# Tuning a helical minibinder against a LuxR-family regulator

The starting design is a helical minibinder of 82 residues, modelled with its second, third and fourth helices against the target, a LuxR C-terminal-related transcriptional regulator from Henriciella. Every structure and every change in binding described here is computed rather than measured.

Target sequence: MIKQNDAGVLACENRSRLGRFQFLPSRTLSAGDFGLSAREAETLTFILQEIPLRDIAARMGVSMHTVDTFKRRLFEKLGVSTLAGAAAVAAAHLCGVTLQPAEEAEAA

Starting binder: QLNLDFGLESPEDVRKLRRALQEMRRAGRHSERDYERIAMSILSKAKTPRLKVLAKALVIAMARGNFEGMDDILDEMERELQ

Co-folded model of the target and the binder:
């Protein structure tokens, strides 16, 4: 099973191609992306790293209920209903997707 | 030899795309070129900013084997095209 681990963004950074398409690191997740607050963006980053909610709450200095609220809000702003959907949409933002035309145009 | 060129103009286009992706997964017939062809198709056909985000997300999910994410994205594409 292919899954995103602590290196979810690194899978994008490490796995660079699908055919001629390259997936390159493009940016980190920032406050304001998708309309996310700073706390919502931070929560998404931890969720994508599969950090348990209790540990997320501790790192952020808030209750587990507050983390759950951040999770619900970020899901609404991303337009998704599942963690898998959130990961997919976040990956689209974090990774550049480019087609390699010129370098593959060299003669065979 | 398979025609993997899909439109993104109607919900039916999304359903055809979903069926093809499901069949490729189940049959174990998936080559880098087959997925590349699909990626080229959906990235070129996505016309709105929302569809462009969804198309990119789908391509990355395909490359990572994020099947639950793929289903969620296909649902959102269908809604966007209604």
């Amino acid at each position: 099973m292919i899954k995103q681990n602590d290196a979810g963004v690194l899978a994008c950074e490490n796995r660079s191609r699908l055919g001629r398409f390259q997936f390159l690191p493009s940016r980190t997740l920032s406050a304001g992306d998708f309309g996310l607050s700073a706390r919502e963006a931070e929560t998404l980053t931890f969720i994508l790293q599969e950090i348990p909610l209790r540990d997320i709450a501790a790192r952020m200095g808030v209750s587990m209920h507050t983390v759950d609220t951040f999770k619900r809000r970020l899901f609404e702003k991303l337009g998704v209903s599942t963690l898998a959907g959130a990961a997919a949409v976040a990956a689209a933002h974090l990774c550049g997707v480019t087609l390699q035309p010129a370098e593959e145009a060299e003669a065979a | 030899q398979l025609n993997l060129d899909f439109g993104l103009e109607s919900p039916e286009d999304v359903r055809k795309l979903r069926r093809a992706l499901q069949e490729m997964r189940r049959a174990g017939r998936h080559s880098e070129r087959d997925y590349e062809r699909i990626a080229m198709s959906i990235l070129s056909k996505a016309k709105t900013p929302r569809l462009k985000v969804l198309a990119k997300a789908l391509v990355i999910a395909m490359a990572r084997g994020n099947f639950e994410g793929m289903d969620d994205i296909l649902d959102e594409m269908e809604r966007e095209l209604q």

Helix 2 of the binder lies along the target's Leu18 to Phe21. Binder Tyr35 rests on Leu18, Glu32 hydrogen-bonds to the Gly19 backbone, Glu36 forms a salt bridge with Arg20, and Ala39, Met40 and Leu43 gather around Phe21.

Helix 3 brings Val59, Ile60 and Ala63 against the target's Phe23, while its Lys56 hydrogen-bonds to the backbone of target Ala92 and Cys95. From helix 4, Asp72 and Ile73 meet the target's Gly85 and Ala88.

Each mutant is built on, and compared with, the best design so far, which I call the parent sequence.

## 1. p.Ala61Val

The change p.Ala61Val seems to enhance predicted affinity, and it is carried forward. Binder position 61, in helix 3, only grazes the target's Ala88, whether it holds alanine or valine.

The differences lie elsewhere. Binder Arg50 gains a hydrogen bond to the backbone of target Leu78, Asp72 reaches target Val80, and Ile60 trades target Val97 for Met1. The larger side chain may adjust how the binder's helices sit, though its own contacts do not explain the gain.

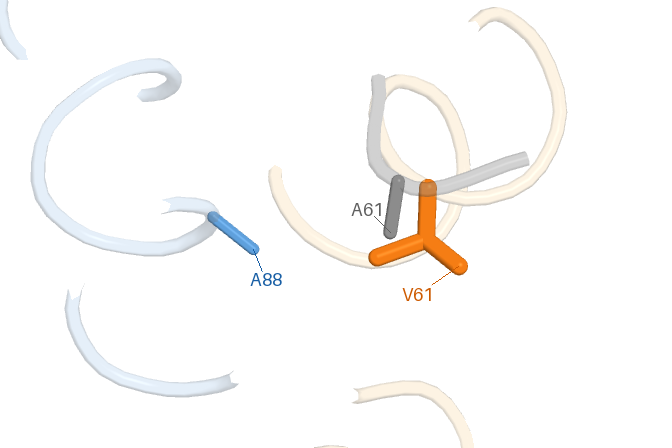
Close-up of p.Ala61Val beside target Ala88, with the old side chain in gray, the new one in orange and target residues in blue. Dashes in these pictures mark polar contacts in a single prediction; the discussion ignores those that don't recur across predictions.

## 2. p.Arg50Lys/p.Glu76Asp

In silico, the p.Arg50Lys/p.Glu76Asp mutant's affinity falls far below that of the parent sequence. In the parent, Arg50 of helix 3 bonds to the target's Leu78 backbone, and Glu76 of helix 4 lies against target Gly79. The mutant has no reliable pose.

Both changes keep the charge but shorten the side chain, so reach may matter here. I cannot tell which is responsible.

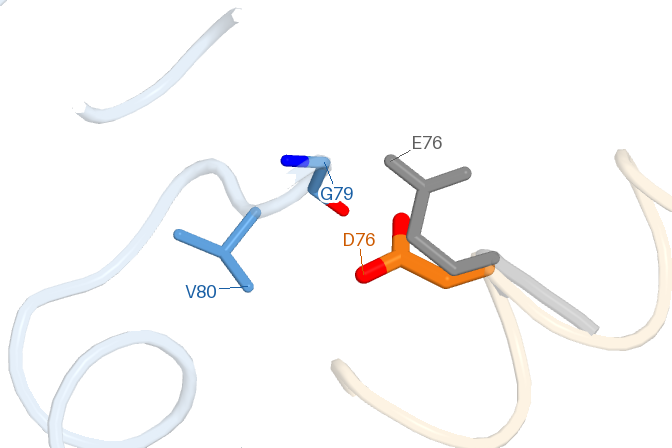
Close-up of p.Glu76Asp near target Gly79 and Val80, with the mutant laid onto the parent's pose.

## 3. p.Val53Ile/p.Ile73Leu

With p.Val53Ile/p.Ile73Leu, the binder is predicted to hold the target much less tightly. Val53 in helix 3 lightly touches the target's Val89 and Ala92, and Ile73 in helix 4 brushes its Ala88. After the changes, no convincing complex emerges.

Both positions stay hydrophobic, which points to side-chain shape as a possible problem at one or both.

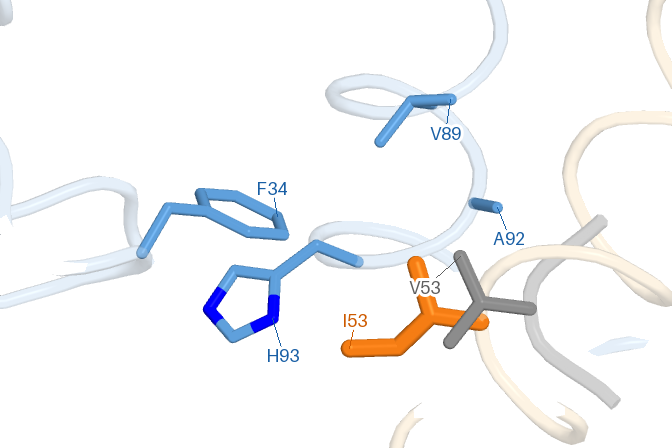
Close-up of p.Val53Ile with target Phe34, Val89, Ala92 and His93.

## 4. p.Met62Phe

The change p.Met62Phe seems to diminish computed affinity sharply. The parent's Met62, in helix 3, rests against the target's Leu18, whereas the phenylalanine mutant cannot be placed with confidence. Methionine can bend to fit its neighbours, and a rigid ring probably cannot use the same space.

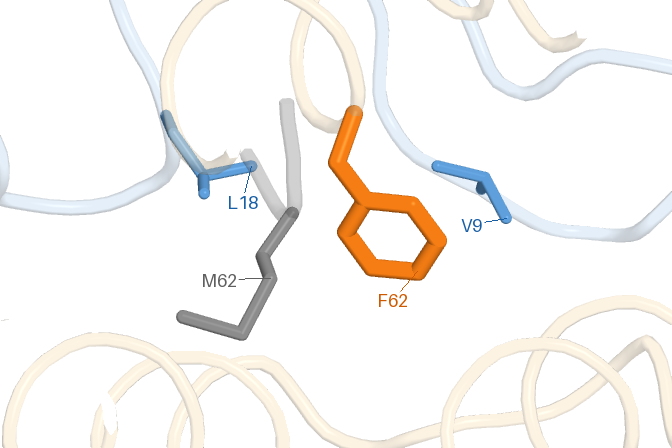
Close-up of p.Met62Phe with target Val9 and Leu18.

## 5. p.Glu68Gln

The modelled affinity of the p.Glu68Gln mutant drops steeply relative to the parent sequence. Glu68, in binder helix 4, makes only glancing contact with the target's Ala84, yet the glutamine version yields no dependable pose.

So faint a contact does not explain the loss. The negative charge might help stabilize the start of the binder's helix, but that is conjecture.

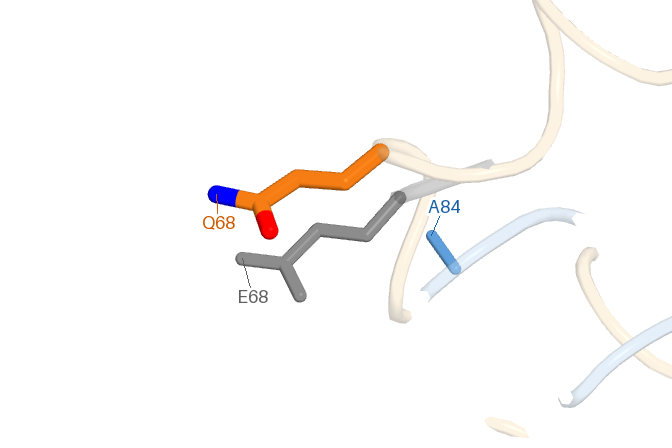
Close-up of p.Glu68Gln beside target Ala84.

## 6. p.Glu32Tyr/p.Arg50Gln

With p.Glu32Tyr/p.Arg50Gln, the binder appears, by prediction, to bind far more weakly. The parent sets Glu32 of helix 2 against target Gly19, and Arg50 bonds to the target's Leu78 backbone. The mutant's placement is too uncertain to read contacts from.

Tyrosine may crowd the target loop, or glutamine may fall short of the backbone. This is another poor result involving Arg50, but again it has a companion change.

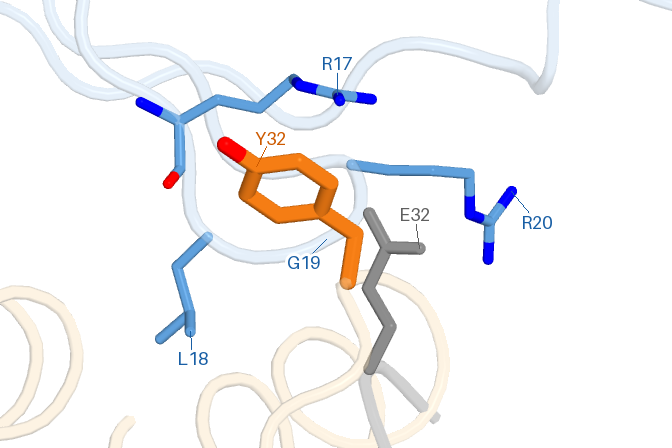
Close-up of p.Glu32Tyr near target Arg17, Leu18, Gly19 and Arg20, with the mutant laid onto the parent's pose.

## 7. p.Lys56Met

The change p.Lys56Met seems to cut predicted affinity severely. Binder Lys56 lays its aliphatic stem against the target's Ala92 and Val97, and donates hydrogen bonds to the backbone of Ala92 and Cys95, where a target helix ends. With methionine there is no trustworthy pose.

Methionine offers a similar greasy stem but neither a donor nor a charge. I infer that the amino group is what makes lysine valuable here.

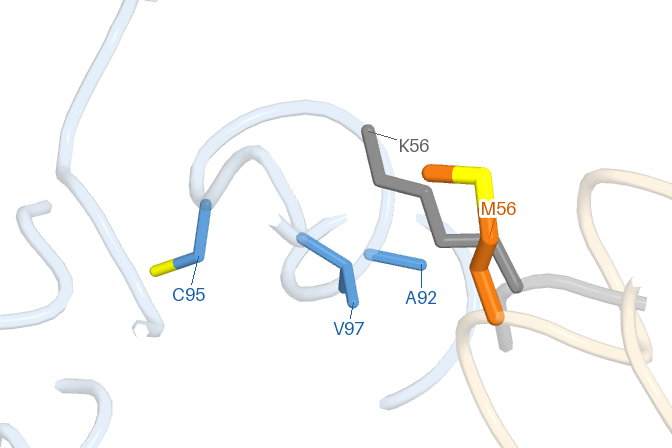
Close-up of p.Lys56Met with target Ala92, Cys95 and Val97.

## 8. p.Tyr35Glu/p.Arg64Met

In silico, affinity declines drastically for the p.Tyr35Glu/p.Arg64Met mutant. In the parent, Tyr35 of helix 2 covers target Leu18, while Arg64 of helix 3 skims target Ala84, Ala87 and Ala88. The mutant settles into no clear binding mode.

A carboxylate is a poor partner for leucine, and methionine gives up arginine's charge and hydrogen bonding. Either could account for the decline.

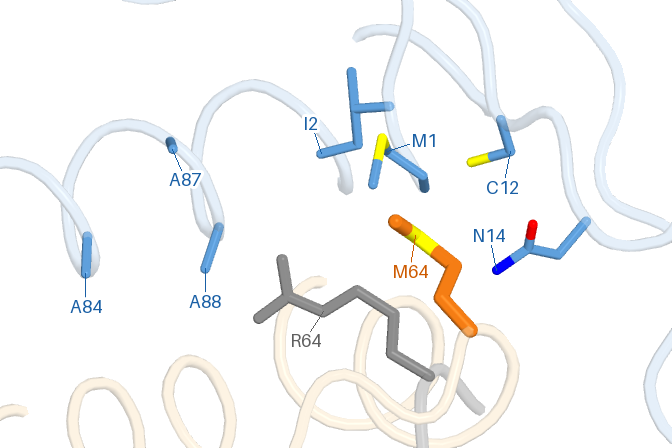
Close-up of p.Arg64Met with nearby target residues, including Ala84, Ala87 and Ala88.

## 9. p.Gln22Arg/p.Glu76Gln

With p.Gln22Arg/p.Glu76Gln, the binder is predicted to bind more tightly, and both changes join the parent sequence. Position 22, in binder helix 1, has no consistent target contact before or after. Gln76 keeps the glutamate's packing against target Gly79 and adds a hydrogen bond to its backbone, while binder Ile60 lets go of target Met1.

An amide can donate to a backbone carbonyl, which a carboxylate cannot. That makes Gln76 the likelier contributor, though the pair is never separated.

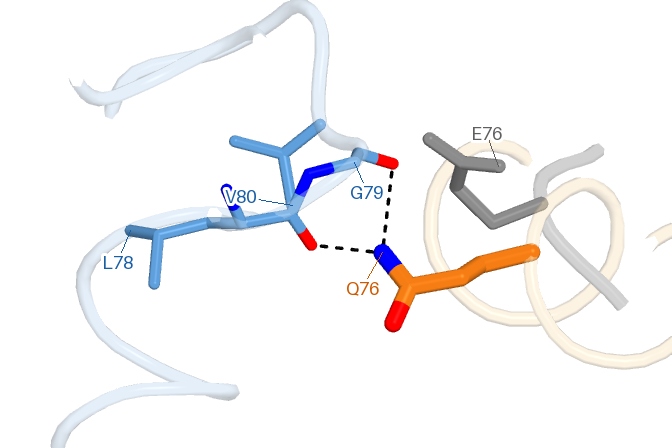
Close-up of p.Glu76Gln with target Leu78, Gly79 and Val80.

## 10. p.Val53Leu/p.Gly65Arg

The pair p.Val53Leu/p.Gly65Arg seems to raise computed affinity, and both changes are kept. Where binder Val53 only brushed target Val89 and Ala92, leucine packs against both and extends to Phe34 and His93. Arg65, in the loop after helix 3, lightly touches target Leu18, where glycine had no steady contact. Binder Gln76 also picks up target Val80.

Leucine branches farther from the backbone than valine or isoleucine, which plausibly lets it fill this hydrophobic patch. Still, neither it nor the earlier Ile53 is tested alone, and Arg65 may share the credit.

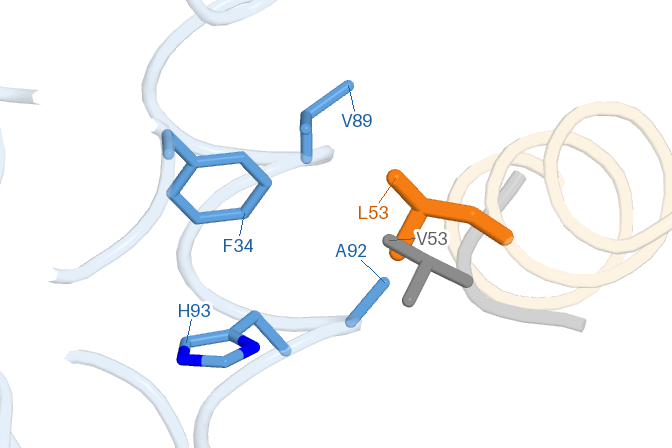
Close-up of p.Val53Leu with target Phe34, Val89, Ala92 and His93.

## 11. p.His30Tyr

The p.His30Tyr mutant's predicted affinity is on par with the parent's. Position 30 sits in the binder loop before helix 2, and neither ring engages the target consistently, which fits the neutral result. The parent keeps its histidine.

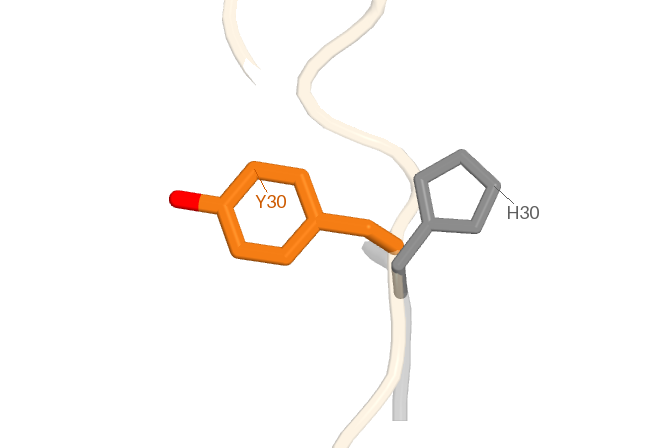
Close-up of p.His30Tyr, with no target residue near enough to be drawn.

## 12. p.Tyr35Leu/p.Arg79Lys

With p.Tyr35Leu/p.Arg79Lys, the modelled binder holds the target far less tightly. It adopts a different pose, in which Leu35 lacks the tyrosine's contact with target Leu18. Binder position 79, in helix 4, has no lasting target contact as arginine or lysine.

With the whole binder repositioned, the lost contact could be a consequence as easily as a cause, so I would not blame Leu35 alone.

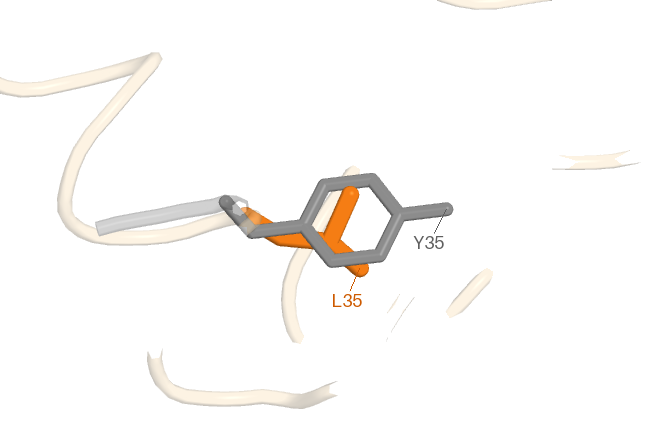
Close-up of p.Tyr35Leu with parent and mutant superimposed and no target residue near enough to be drawn.

## 13. p.Ile60Thr/p.Arg64Ile

The pair p.Ile60Thr/p.Arg64Ile seems to diminish predicted affinity greatly. Binder Ile60 spans the target's Phe23, Ala91 and Ala92, but threonine retains only Phe23. Arg64, which in this parent bonds to the backbone of target Ala11, becomes an isoleucine that merely grazes target Met1 and Ser16.

Binder Leu53 and Lys56 also lose hold of target Ala92, including the lysine's hydrogen bond to it. A smaller, polar residue at 60 and a missing donor at 64 may together loosen helix 3.

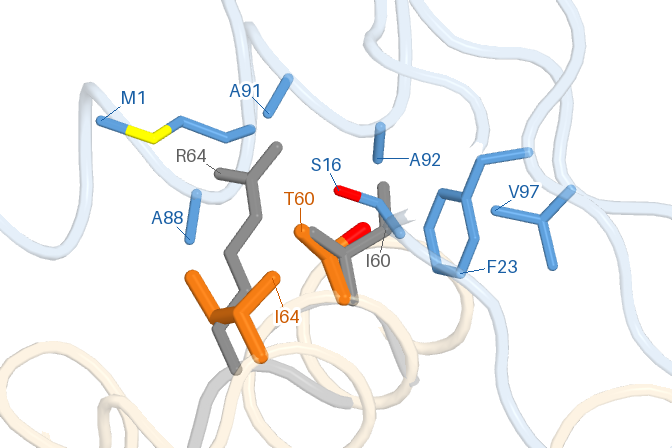
Close-up of p.Ile60Thr/p.Arg64Ile with target residues including Met1, Ser16, Phe23, Ala91 and Ala92.

## 14. p.Pro49Glu/p.Val59Pro

In silico, the p.Pro49Glu/p.Val59Pro mutant's affinity declines relative to the parent sequence. The pose changes, and Pro59 does not keep the valine's contact with target Phe23. Binder position 49, early in helix 3, makes no regular target contact in either form.

Proline in mid-helix removes a backbone hydrogen bond and tends to cause a kink, so Pro59 is my main suspect, although it is not isolated.

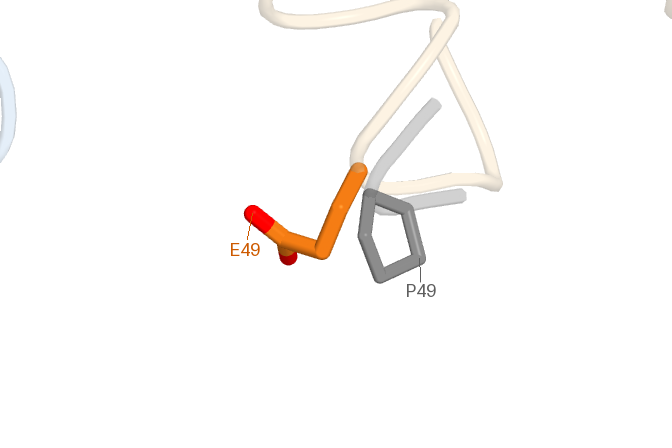
Close-up of p.Pro49Glu with parent and mutant superimposed and no target residue near enough to be drawn.

## 15. p.Asp34Ile/p.Met40Tyr

With p.Asp34Ile/p.Met40Tyr, the binder is expected to bind about as tightly as before, and the parent stands. Both positions are in binder helix 2, where 34 stays clear of the interface. Met40 touches target Phe21 and Leu99, and tyrosine keeps Phe21 only. Covering that ring may be the main job at this position.

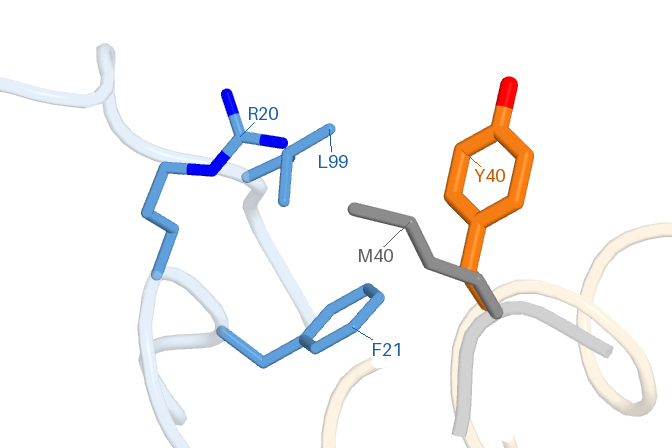
Close-up of p.Met40Tyr with target Arg20, Phe21 and Leu99.

## 16. p.Tyr35Leu/p.Met40Tyr

The pair p.Tyr35Leu/p.Met40Tyr seems to leave computed affinity intact, and it is not adopted. Binder Leu35 sits on target Leu18 as the tyrosine does, and Tyr40 preserves the methionine's contacts with target Phe21 and Leu99.

Leucine can therefore serve at 35, at least alongside Tyr40. The loss in mutant 12 may reflect Lys79 or that particular combination.

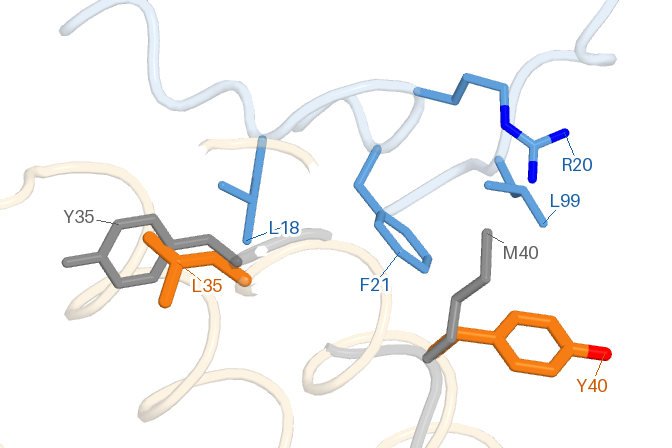
Close-up of p.Tyr35Leu/p.Met40Tyr with target Leu18, Arg20, Phe21 and Leu99.

## The best design and what this target wants

The best design is mutant 10, which carries p.Gln22Arg/p.Val53Leu/p.Ala61Val/p.Gly65Arg/p.Glu76Gln. Its predicted binding is far better than the starting design's, and its interface is modelled with confidence.

Final binder: QLNLDFGLESPEDVRKLRRALREMRRAGRHSERDYERIAMSILSKAKTPRLKLLAKALVIVMARRNFEGMDDILDQMERELQ

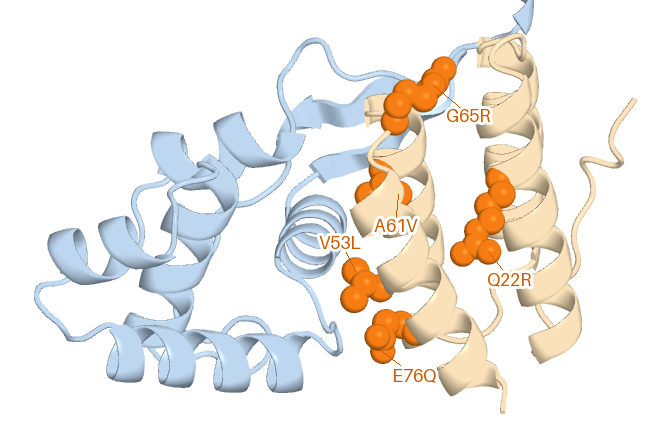
The final complex, with the target in pale blue, the binder in pale orange and the side chains that differ from the start as orange spheres.

The predictions favor a hydrophobic centre on binder helix 3. Leu53 fills the target patch around Phe34, Val89, Ala92 and His93, Val59 and Ile60 cover target Phe23, and flexible Met62 meets target Leu18. Valine is preferred to alanine at 61, perhaps indirectly. Helix 2 is more forgiving, with tyrosine or leucine at 35 and methionine or tyrosine at 40 able to cover target Leu18 and Phe21 in some combinations.

Around this centre, the models favor polar side chains that reach target backbone: Lys56 to Ala92 and Cys95, Arg50 to Leu78, Arg64 to Ala11 and Glu32 to Gly19. Of these, only Lys56 is tested alone. Binder Glu36 pairs with target Arg20, and Asp72 hydrogen-bonds to target Ser81 and Thr82, though neither is varied. Gln76 packs on target Gly79 and Val80, but its hydrogen bond is absent from the final model.

The clearest things to avoid in the binder, by prediction, are methionine at 56, phenylalanine at 62 and glutamine at 68. Paired changes also argue, less firmly, against shortening Arg50, placing a charge at 35, putting a small polar residue at 60 or a hydrophobic one at 64, and introducing proline into the middle of helix 3.